Scientist: The binder covers a largely hydrophobic patch on a restriction endonuclease from an Acholeplasmataceae bacterium, where a helix lies beside a strand.

The target's sequence: MMDIIKKDKNLPLKLIKDLPVLPRPYARDIYLFSTHVAGTSHAEGIDGIVRGLKEGDELRFLREPENMHDELAIAVITKKDEKIGYVPRFDNPVFARLLDAGKLLFGKIKAMSKIGNWHKIEIDIYLRD

The starting binder's sequence: EEEDEDEDEEDADDIKARLRRKLKLLGRILNILGGDDGGDDASEVEESSEDVEDDDGDDEDIEELEKAYQQLMQRLERILRNRR

Backbone model:
């Protein structure tokens, strides 16, 4: 609740009643691409992390431009800030450019399975416009 | 990080399928960014009209698909640099 602070200082009283509609009136999540998380077998603690994940969970993407193996690397991070792998290198150039330009991307877990000792985590990538 | 990164060596058909999927992704992104076609009401269907790949979207060969991909990536980079 915005306090009705003073008039004509920053927010005239009429504007206060009309609480600013600051949220983007049009933000929405646009599906772009389906892929998987690469490198999950190297994520520390991956077995415990995956037990806390479910289909539909949101994932964040974090650029690692200092990555010595791939300057376009994009780490995939859970809501608990756990790194579970990377966007595959074959797929990452477009997404790295979008992220570097300030676009908002996020992932959602589409499916998870375990093959032997590794976790195959399939994800959908979205643009939040 | 992970082993490697991936340089997967896939089969030629798999590479083509992945390239086609990436081309479609680029086309969608270029359309979503909208400003590439004039920015007005571009009802721009042309999506830049390039059906570019479709001009010969029948699997011509990997080299053609890669050229199309690089052209669309260059276009994306220009759009991102110019306005957003």
């Amino acid at each position: 609740m915005m306090d009705i602070i003073k008039k004509d200082k920053n927010l005239p009283l009429k504007l206060i009643k009309d609480l600013p509609v600051l949220p983007r009136p049009y933000a929405r999540d646009i599906y772009l691409f389906s892929t998987h998380v690469a490198g999950t077998s190297h994520a520390e603690g991956i077995d415990g992390i995956v037990r806390g994940l479910k289909e539909g969970d949101e994932l964040r993407f974090l650029r690692e431009p200092e990555n010595m193996h791939d300057e376009l690397a994009i780490a995939v991070i859970t809501k608990k800030d756990e790194k579970i792998g990377y966007v595959p290198r074959f797929d990452n150039p477009v997404f790295a450019r979008l992220l570097d330009a300030g676009k908002l991307l996020f992932g959602k877990i589409k499916a998870m399975s375990k093959i032997g000792n590794w976790h195959k985590i399939e994800i959908d990538i979205y643009l939040r416009d | 990080e992970e082993e490697d990164e991936d340089e997967d060596e896939e089969d030629a058909d798999d590479i083509k399928a992945r390239l086609r999927r990436k081309l479609k992704l680029l086309g969608r992104i270029l359309n979503i960014l909208g400003g590439d076609d004039g920015g007005d009401d571009a009802s721009e269907v042309e999506e830049s009209s390039e059906d570019v790949e479709d001009d010969d979207g029948d699997d011509e060969d990997i080299e053609e698909l890669e050229k199309a991909y690089q052209q669309l990536m260059q276009r994306l980079e220009r759009i991102l640099r110019n306005r957003r």

How do they meet?

Colleague: Every structure and binding effect here is computed, not measured. The 84-residue binder uses two helices. Its first runs from target F90 across F33, L32 and V94 to I30, while its second lies against target P93, R97, L98 and A101. This design is our initial reference, the standard for judging each mutant.

Scientist: Tell me whether E1Y+R28→V+L80→I+R84→Q, the first change being E1→Y in the opening loop, is predicted to bind better or worse.

Colleague: Worse. The pose shifts, and in the second helix I80 keeps target R97 and A101 but loses L98. Branching near the backbone may limit its reach, though no mutation is isolated. Binder Y1, V28 and Q84 only graze the target.

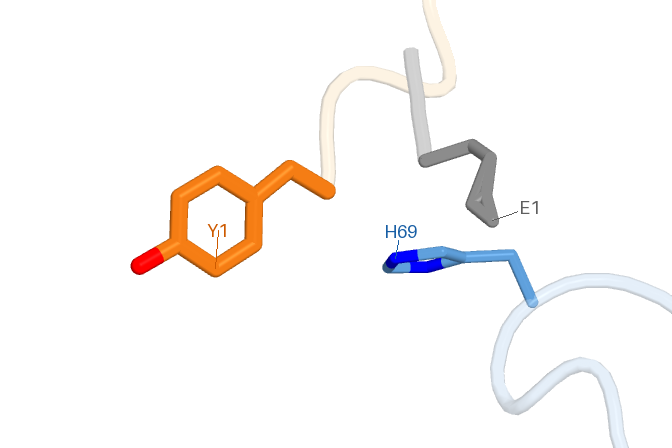
E1→Y near target H69, with the old side chain gray, the new one orange and the target blue. Each close-up shows one of several predicted models, with close polar atoms joined by dashes; the text counts only contacts that most of the models share.

Scientist: Would R83→Q be expected to bind less well than the reference?

Colleague: No, better. At the end of the second helix, R83 has no lasting contact, whereas Q83 hydrogen-bonds to target K103 in a shifted pose. A neutral amide probably suits that lysine better than another positive charge. This becomes the reference.

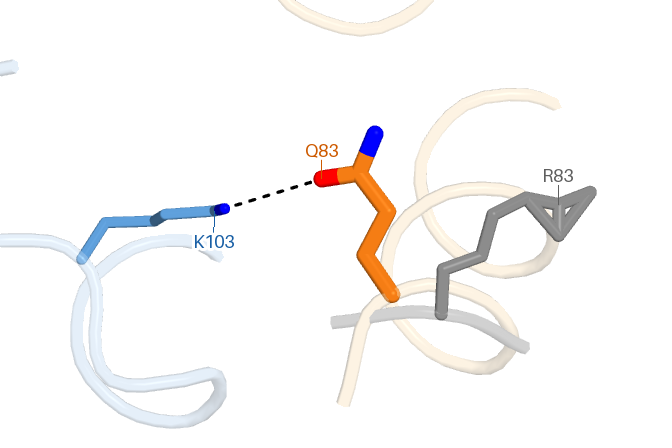
R83→Q with target K103.

Scientist: Describe the predicted effect of E1→Q+E5→Y+R18→I+L80→M.

Colleague: Decline, and a large one. In the first helix, I18 lacks arginine's contact with target F90, and binder L19 loses that ring too. M80 trades target R97 and L98 for K103, while binder positions 1 and 5 stay uninvolved. Weaker packing at both ends of the patch may be responsible.

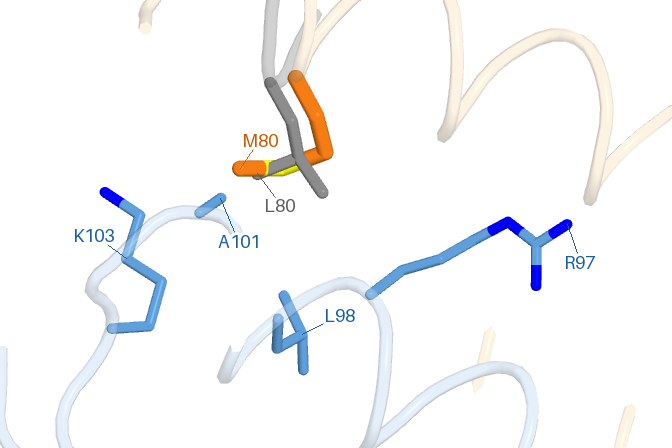
L80→M with target R97, L98, A101 and K103.

Scientist: How is modelled binding affected by K22→N?

Colleague: Positively. In the first helix, K22 lies against target F90 and hydrogen-bonds to its backbone. N22 instead bonds to target D91, and binder R28 gains packing on target L32, although binder Y69 leaves V94. The shorter amide seems to fit better here. It carries forward into the reference.

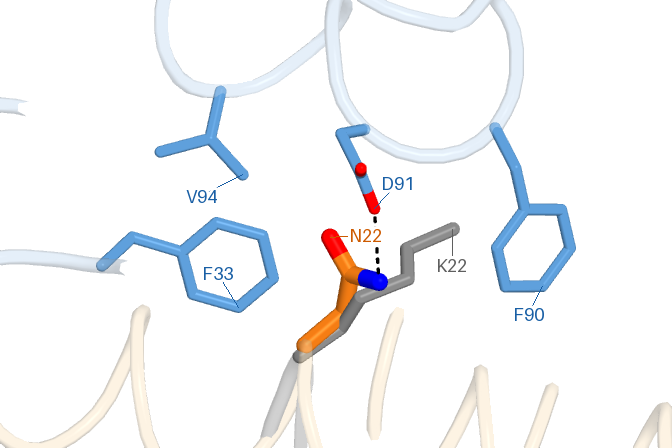
K22→N with target F33, F90, D91 and V94.

Scientist: Does R28→K leave predicted binding better or worse?

Colleague: Neither; it looks about equal. Binder R28 rests on target Y31 and L32 and hydrogen-bonds to the L32 backbone. Lysine still rests on L32 but bonds to the Y31 backbone. Either long, positive side chain can apparently serve this strand.

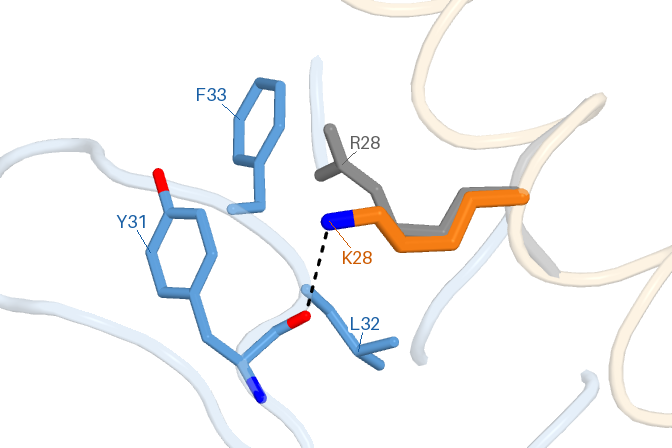
R28→K with target Y31, L32 and F33.

Scientist: Would I32→V+L33→G+L76→I+E77→N be expected to bind less well?

Colleague: Yes, far less well, and no reliable pose emerges. In the reference, binder I32 sits on target I30, binder E77 pairs with target R97, and binder L33 and L76 only brush the surface. Glycine might destabilize the first helix, but the cause can't be singled out.

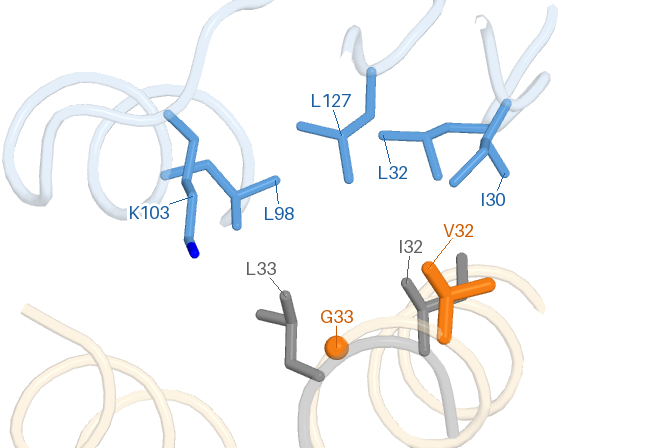
I32→V+L33→G with target I30, L32, L98, K103 and L127.

Scientist: A verdict on the predicted effect of E77→D?

Colleague: None. In the second helix, aspartate keeps both the packing and the salt bridge with target R97. That flexible arginine can presumably accommodate a shorter acid.

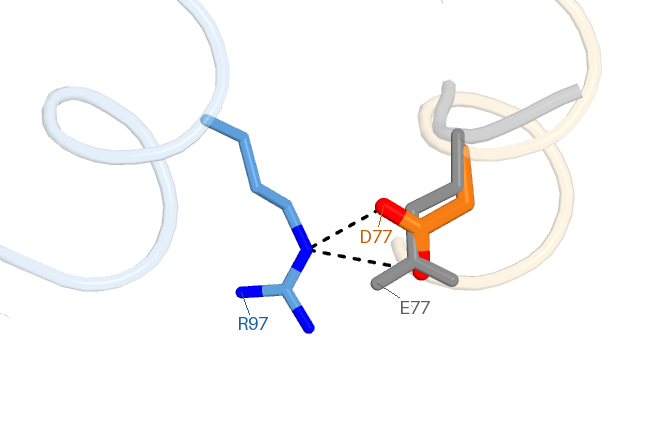
E77→D with target R97.

Scientist: What does E3→K do to computed binding?

Colleague: Not much. E3, in the binder's opening loop, only skims target H42, and lysine finds no steady partner, so reversing the charge has little to disturb.

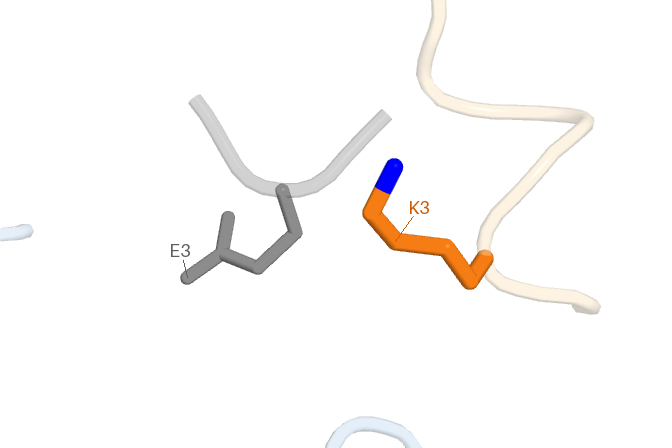
E3→K, with no target residue close enough to draw.

Scientist: Is R18→L+L19→M+Y69→F+L80→I predicted to be better or worse?

Colleague: Far worse. L18 still touches target F90, but M19 doesn't, and I80 holds only A101. Binder R28 also loses target L32. Closer packing of binder F69 on target P93 and V94 doesn't compensate. Each replacement of L80 has lost target L98, which suggests leucine's shape matters, though other mutations always accompany it.

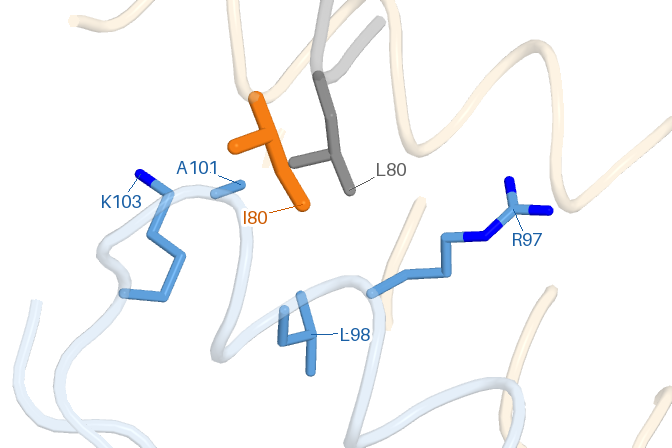
L80→I with target R97, L98, A101 and K103.

Scientist: Would E3→D+R21→Y+R28→K+L76→I weaken predicted binding?

Colleague: No, it binds about as well in the model. In the first helix, Y21 stays on target F33 but lacks arginine's hydrogen bond to the S34 backbone. K28 bonds to the target Y31 backbone, binder I29 gains target V94, and D3 and I76 contribute little contact. Losses and gains may balance.

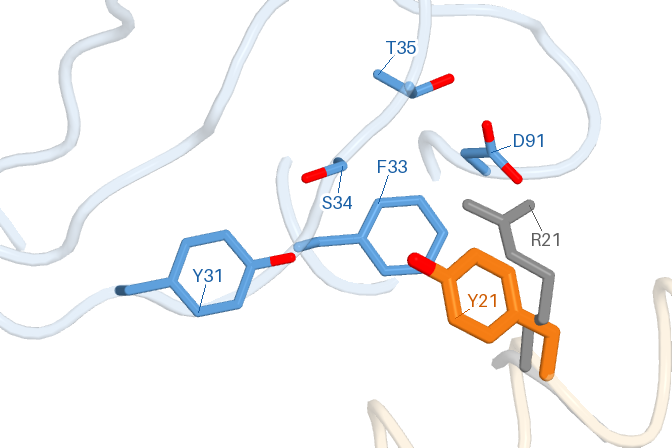
R21→Y with target Y31, F33, S34, T35 and D91.

Scientist: Sum up the prediction for E1→N+E5→D+E10→M+I29→V.

Colleague: Improvement. Loop residue E10 has no steady partner, but M10 settles on target F90. As the pose shifts, binder I15 joins it and binder R18 forms a salt bridge with target D91. V29 keeps target L98 and adds L32, while N1 and D5 remain unengaged. Covering the aromatic ring more fully plausibly helps, but the credit belongs to the set, which is now the reference.

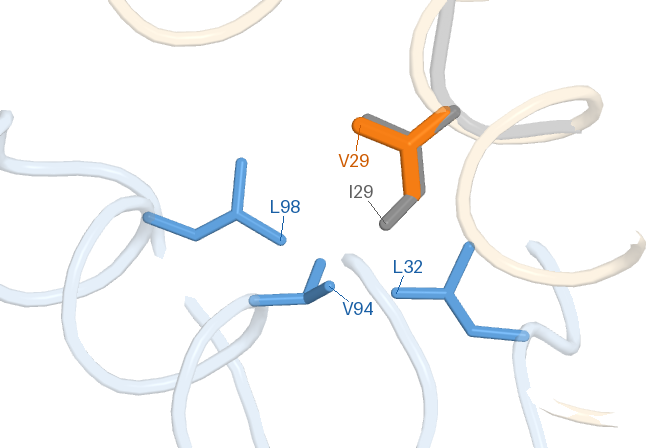
I29→V with target L32, V94 and L98.

Scientist: How does N22→K affect expected binding?

Colleague: Negatively. Lysine regains its packing and backbone bond at target F90, but the bond to D91 disappears, and binder M10 and I15 come off F90. The longer side chain may crowd that cluster. Asparagine is thus favored in both backgrounds.

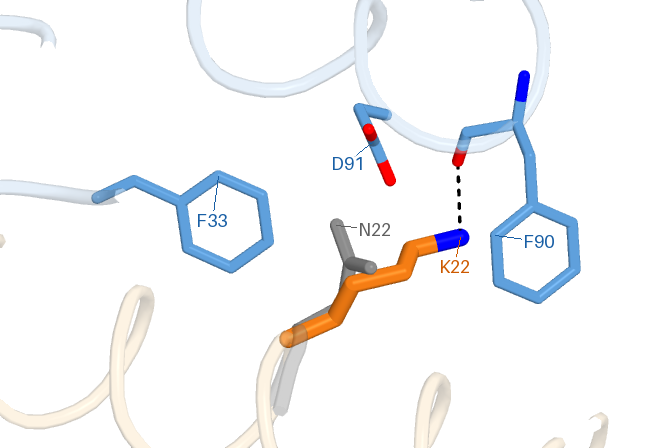
N22→K with target F33, F90 and D91.

Scientist: On this reference, is E77→D predicted to be better or worse?

Colleague: Neither. The salt bridge and packing with target R97 persist, and binder L76 now touches that arginine too. Again, the acid's length seems unimportant.

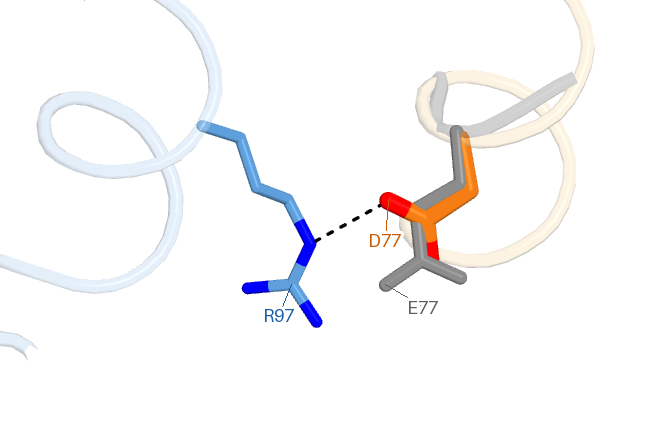
E77→D with target R97.

Scientist: Would E7→D+R21→N+N22→T+L25→T be expected to bind less well?

Colleague: Yes, far less well. Binder L25 nestles among target L32, F33, V94 and F95; threonine loses V94, though it bonds to the L32 backbone. N21 hardly reaches target F33 and loses S34, T22 loses D91, and D7 gives up faint contacts. The pose moves, and binder M10 and I15 leave F90. Together, these small polar residues probably cover the hydrophobic center poorly.

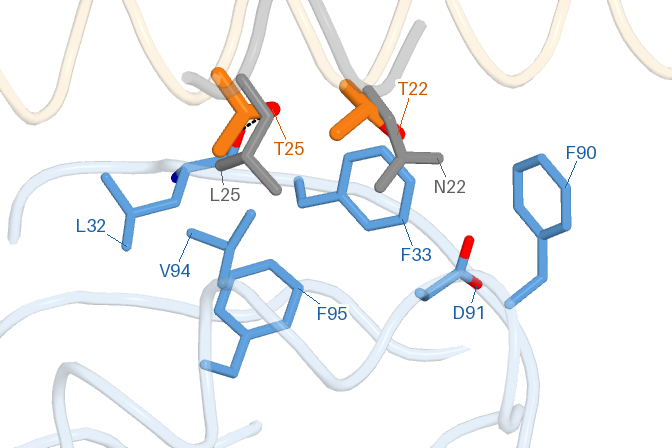
L25→T+N22→T with target L32, F33, F90, D91, V94 and F95.

Scientist: What is the computed consequence of D54→K?

Colleague: None. This position lies in the loop between the binder's helices, and neither side chain engages the target.

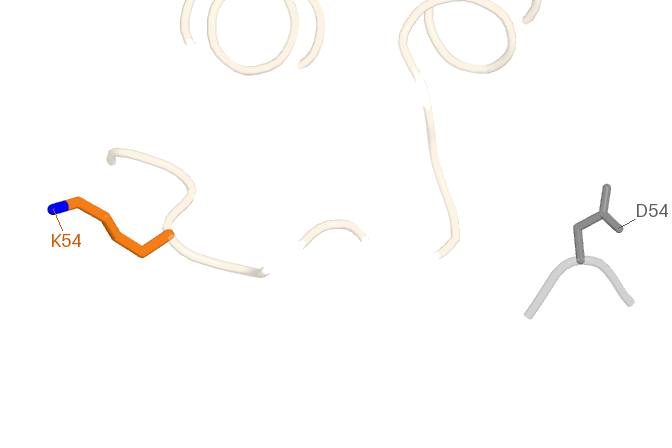
D54→K, with no target residue near enough to show.

Scientist: How is predicted binding affected by E3→Y+L26→V+M73→F+E77→L?

Colleague: It isn't, really. Unlike glutamate, Y3 packs against target D70 and Y86 and hydrogen-bonds to D70, and binder E2 picks up target H69. However, V26 loosens its hold on target V94, and L77 touches R97 without a salt bridge. F73 covers target P93, V94 and R97 as methionine does. The effects may cancel, but the salt bridge looks dispensable in this combination.

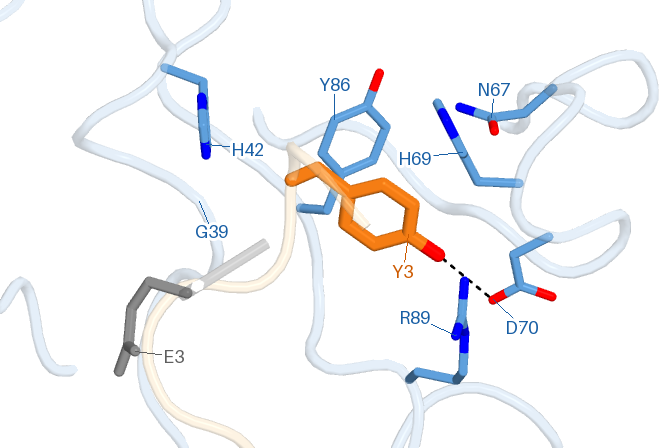
E3→Y with target H42, H69, D70, Y86 and R89.

Scientist: Tell me whether L25→Y+L26→M+L33→Q+L76→E is predicted to bind better or worse.

Colleague: Far worse, with no dependable pose from which to read contacts. In the reference, binder L25 fills the hydrophobic center and L26 rests on target V94, while binder L33 and L76 are peripheral. Tyrosine may be too bulky, or polar replacements may disrupt packing between the binder's helices; the mutant can't distinguish these.

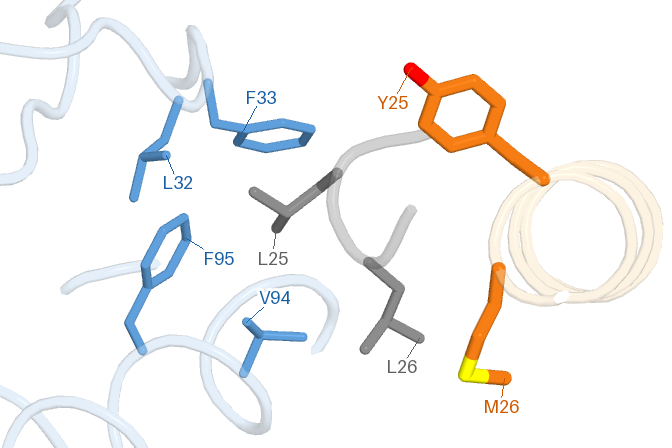
L25→Y+L26→M laid onto the reference pose, with target L32, F33, V94 and F95.

Scientist: Which design comes out best?

Colleague: The one carrying E1→N+E5→D+E10→M+K22→N+I29→V+R83→Q. It is predicted to bind far better than the start, with a confidently modelled interface.

Its sequence: NEEDDDEDEMDADDIKARLRRNLKLLGRVLNILGGDDGGDDASEVEESSEDVEDDDGDDEDIEELEKAYQQLMQRLERILRNQR

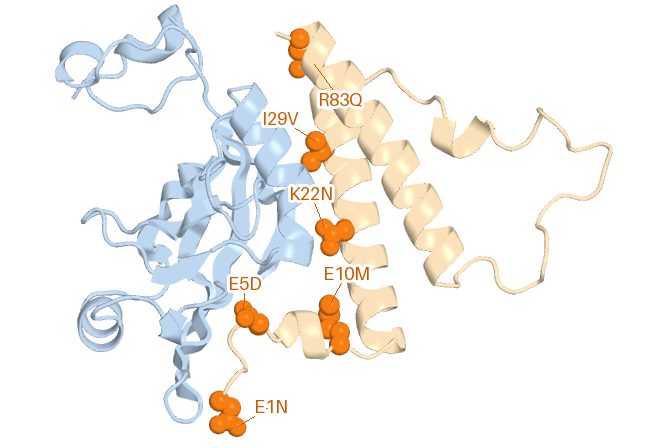
The final complex, with the target pale blue, the binder pale orange and the changed side chains as orange spheres.

Scientist: So what does this target want from a binder?

Colleague: The predictions favor a hydrophobic center with well-placed polar partners around it. Binder L25, L26, V29 and I32 cover the patch from target F33 and V94 to I30. Binder M10, I15, R18 and L19 surround target F90, while M73 and L80 lie along the target helix. The clearest evidence, from single mutations, favors neutral amides: binder N22 for target D91 and Q83 for target K103.

There is latitude elsewhere. Binder position 28 takes arginine or lysine, 77 takes either acid, and loop positions 3 and 54 tolerate charge reversal. Avoid lysine at 22 and arginine at 83. Be wary also of replacing binder R18, L25, L33 or L80: every mutant doing so is predicted to bind worse, although each carries other mutations too.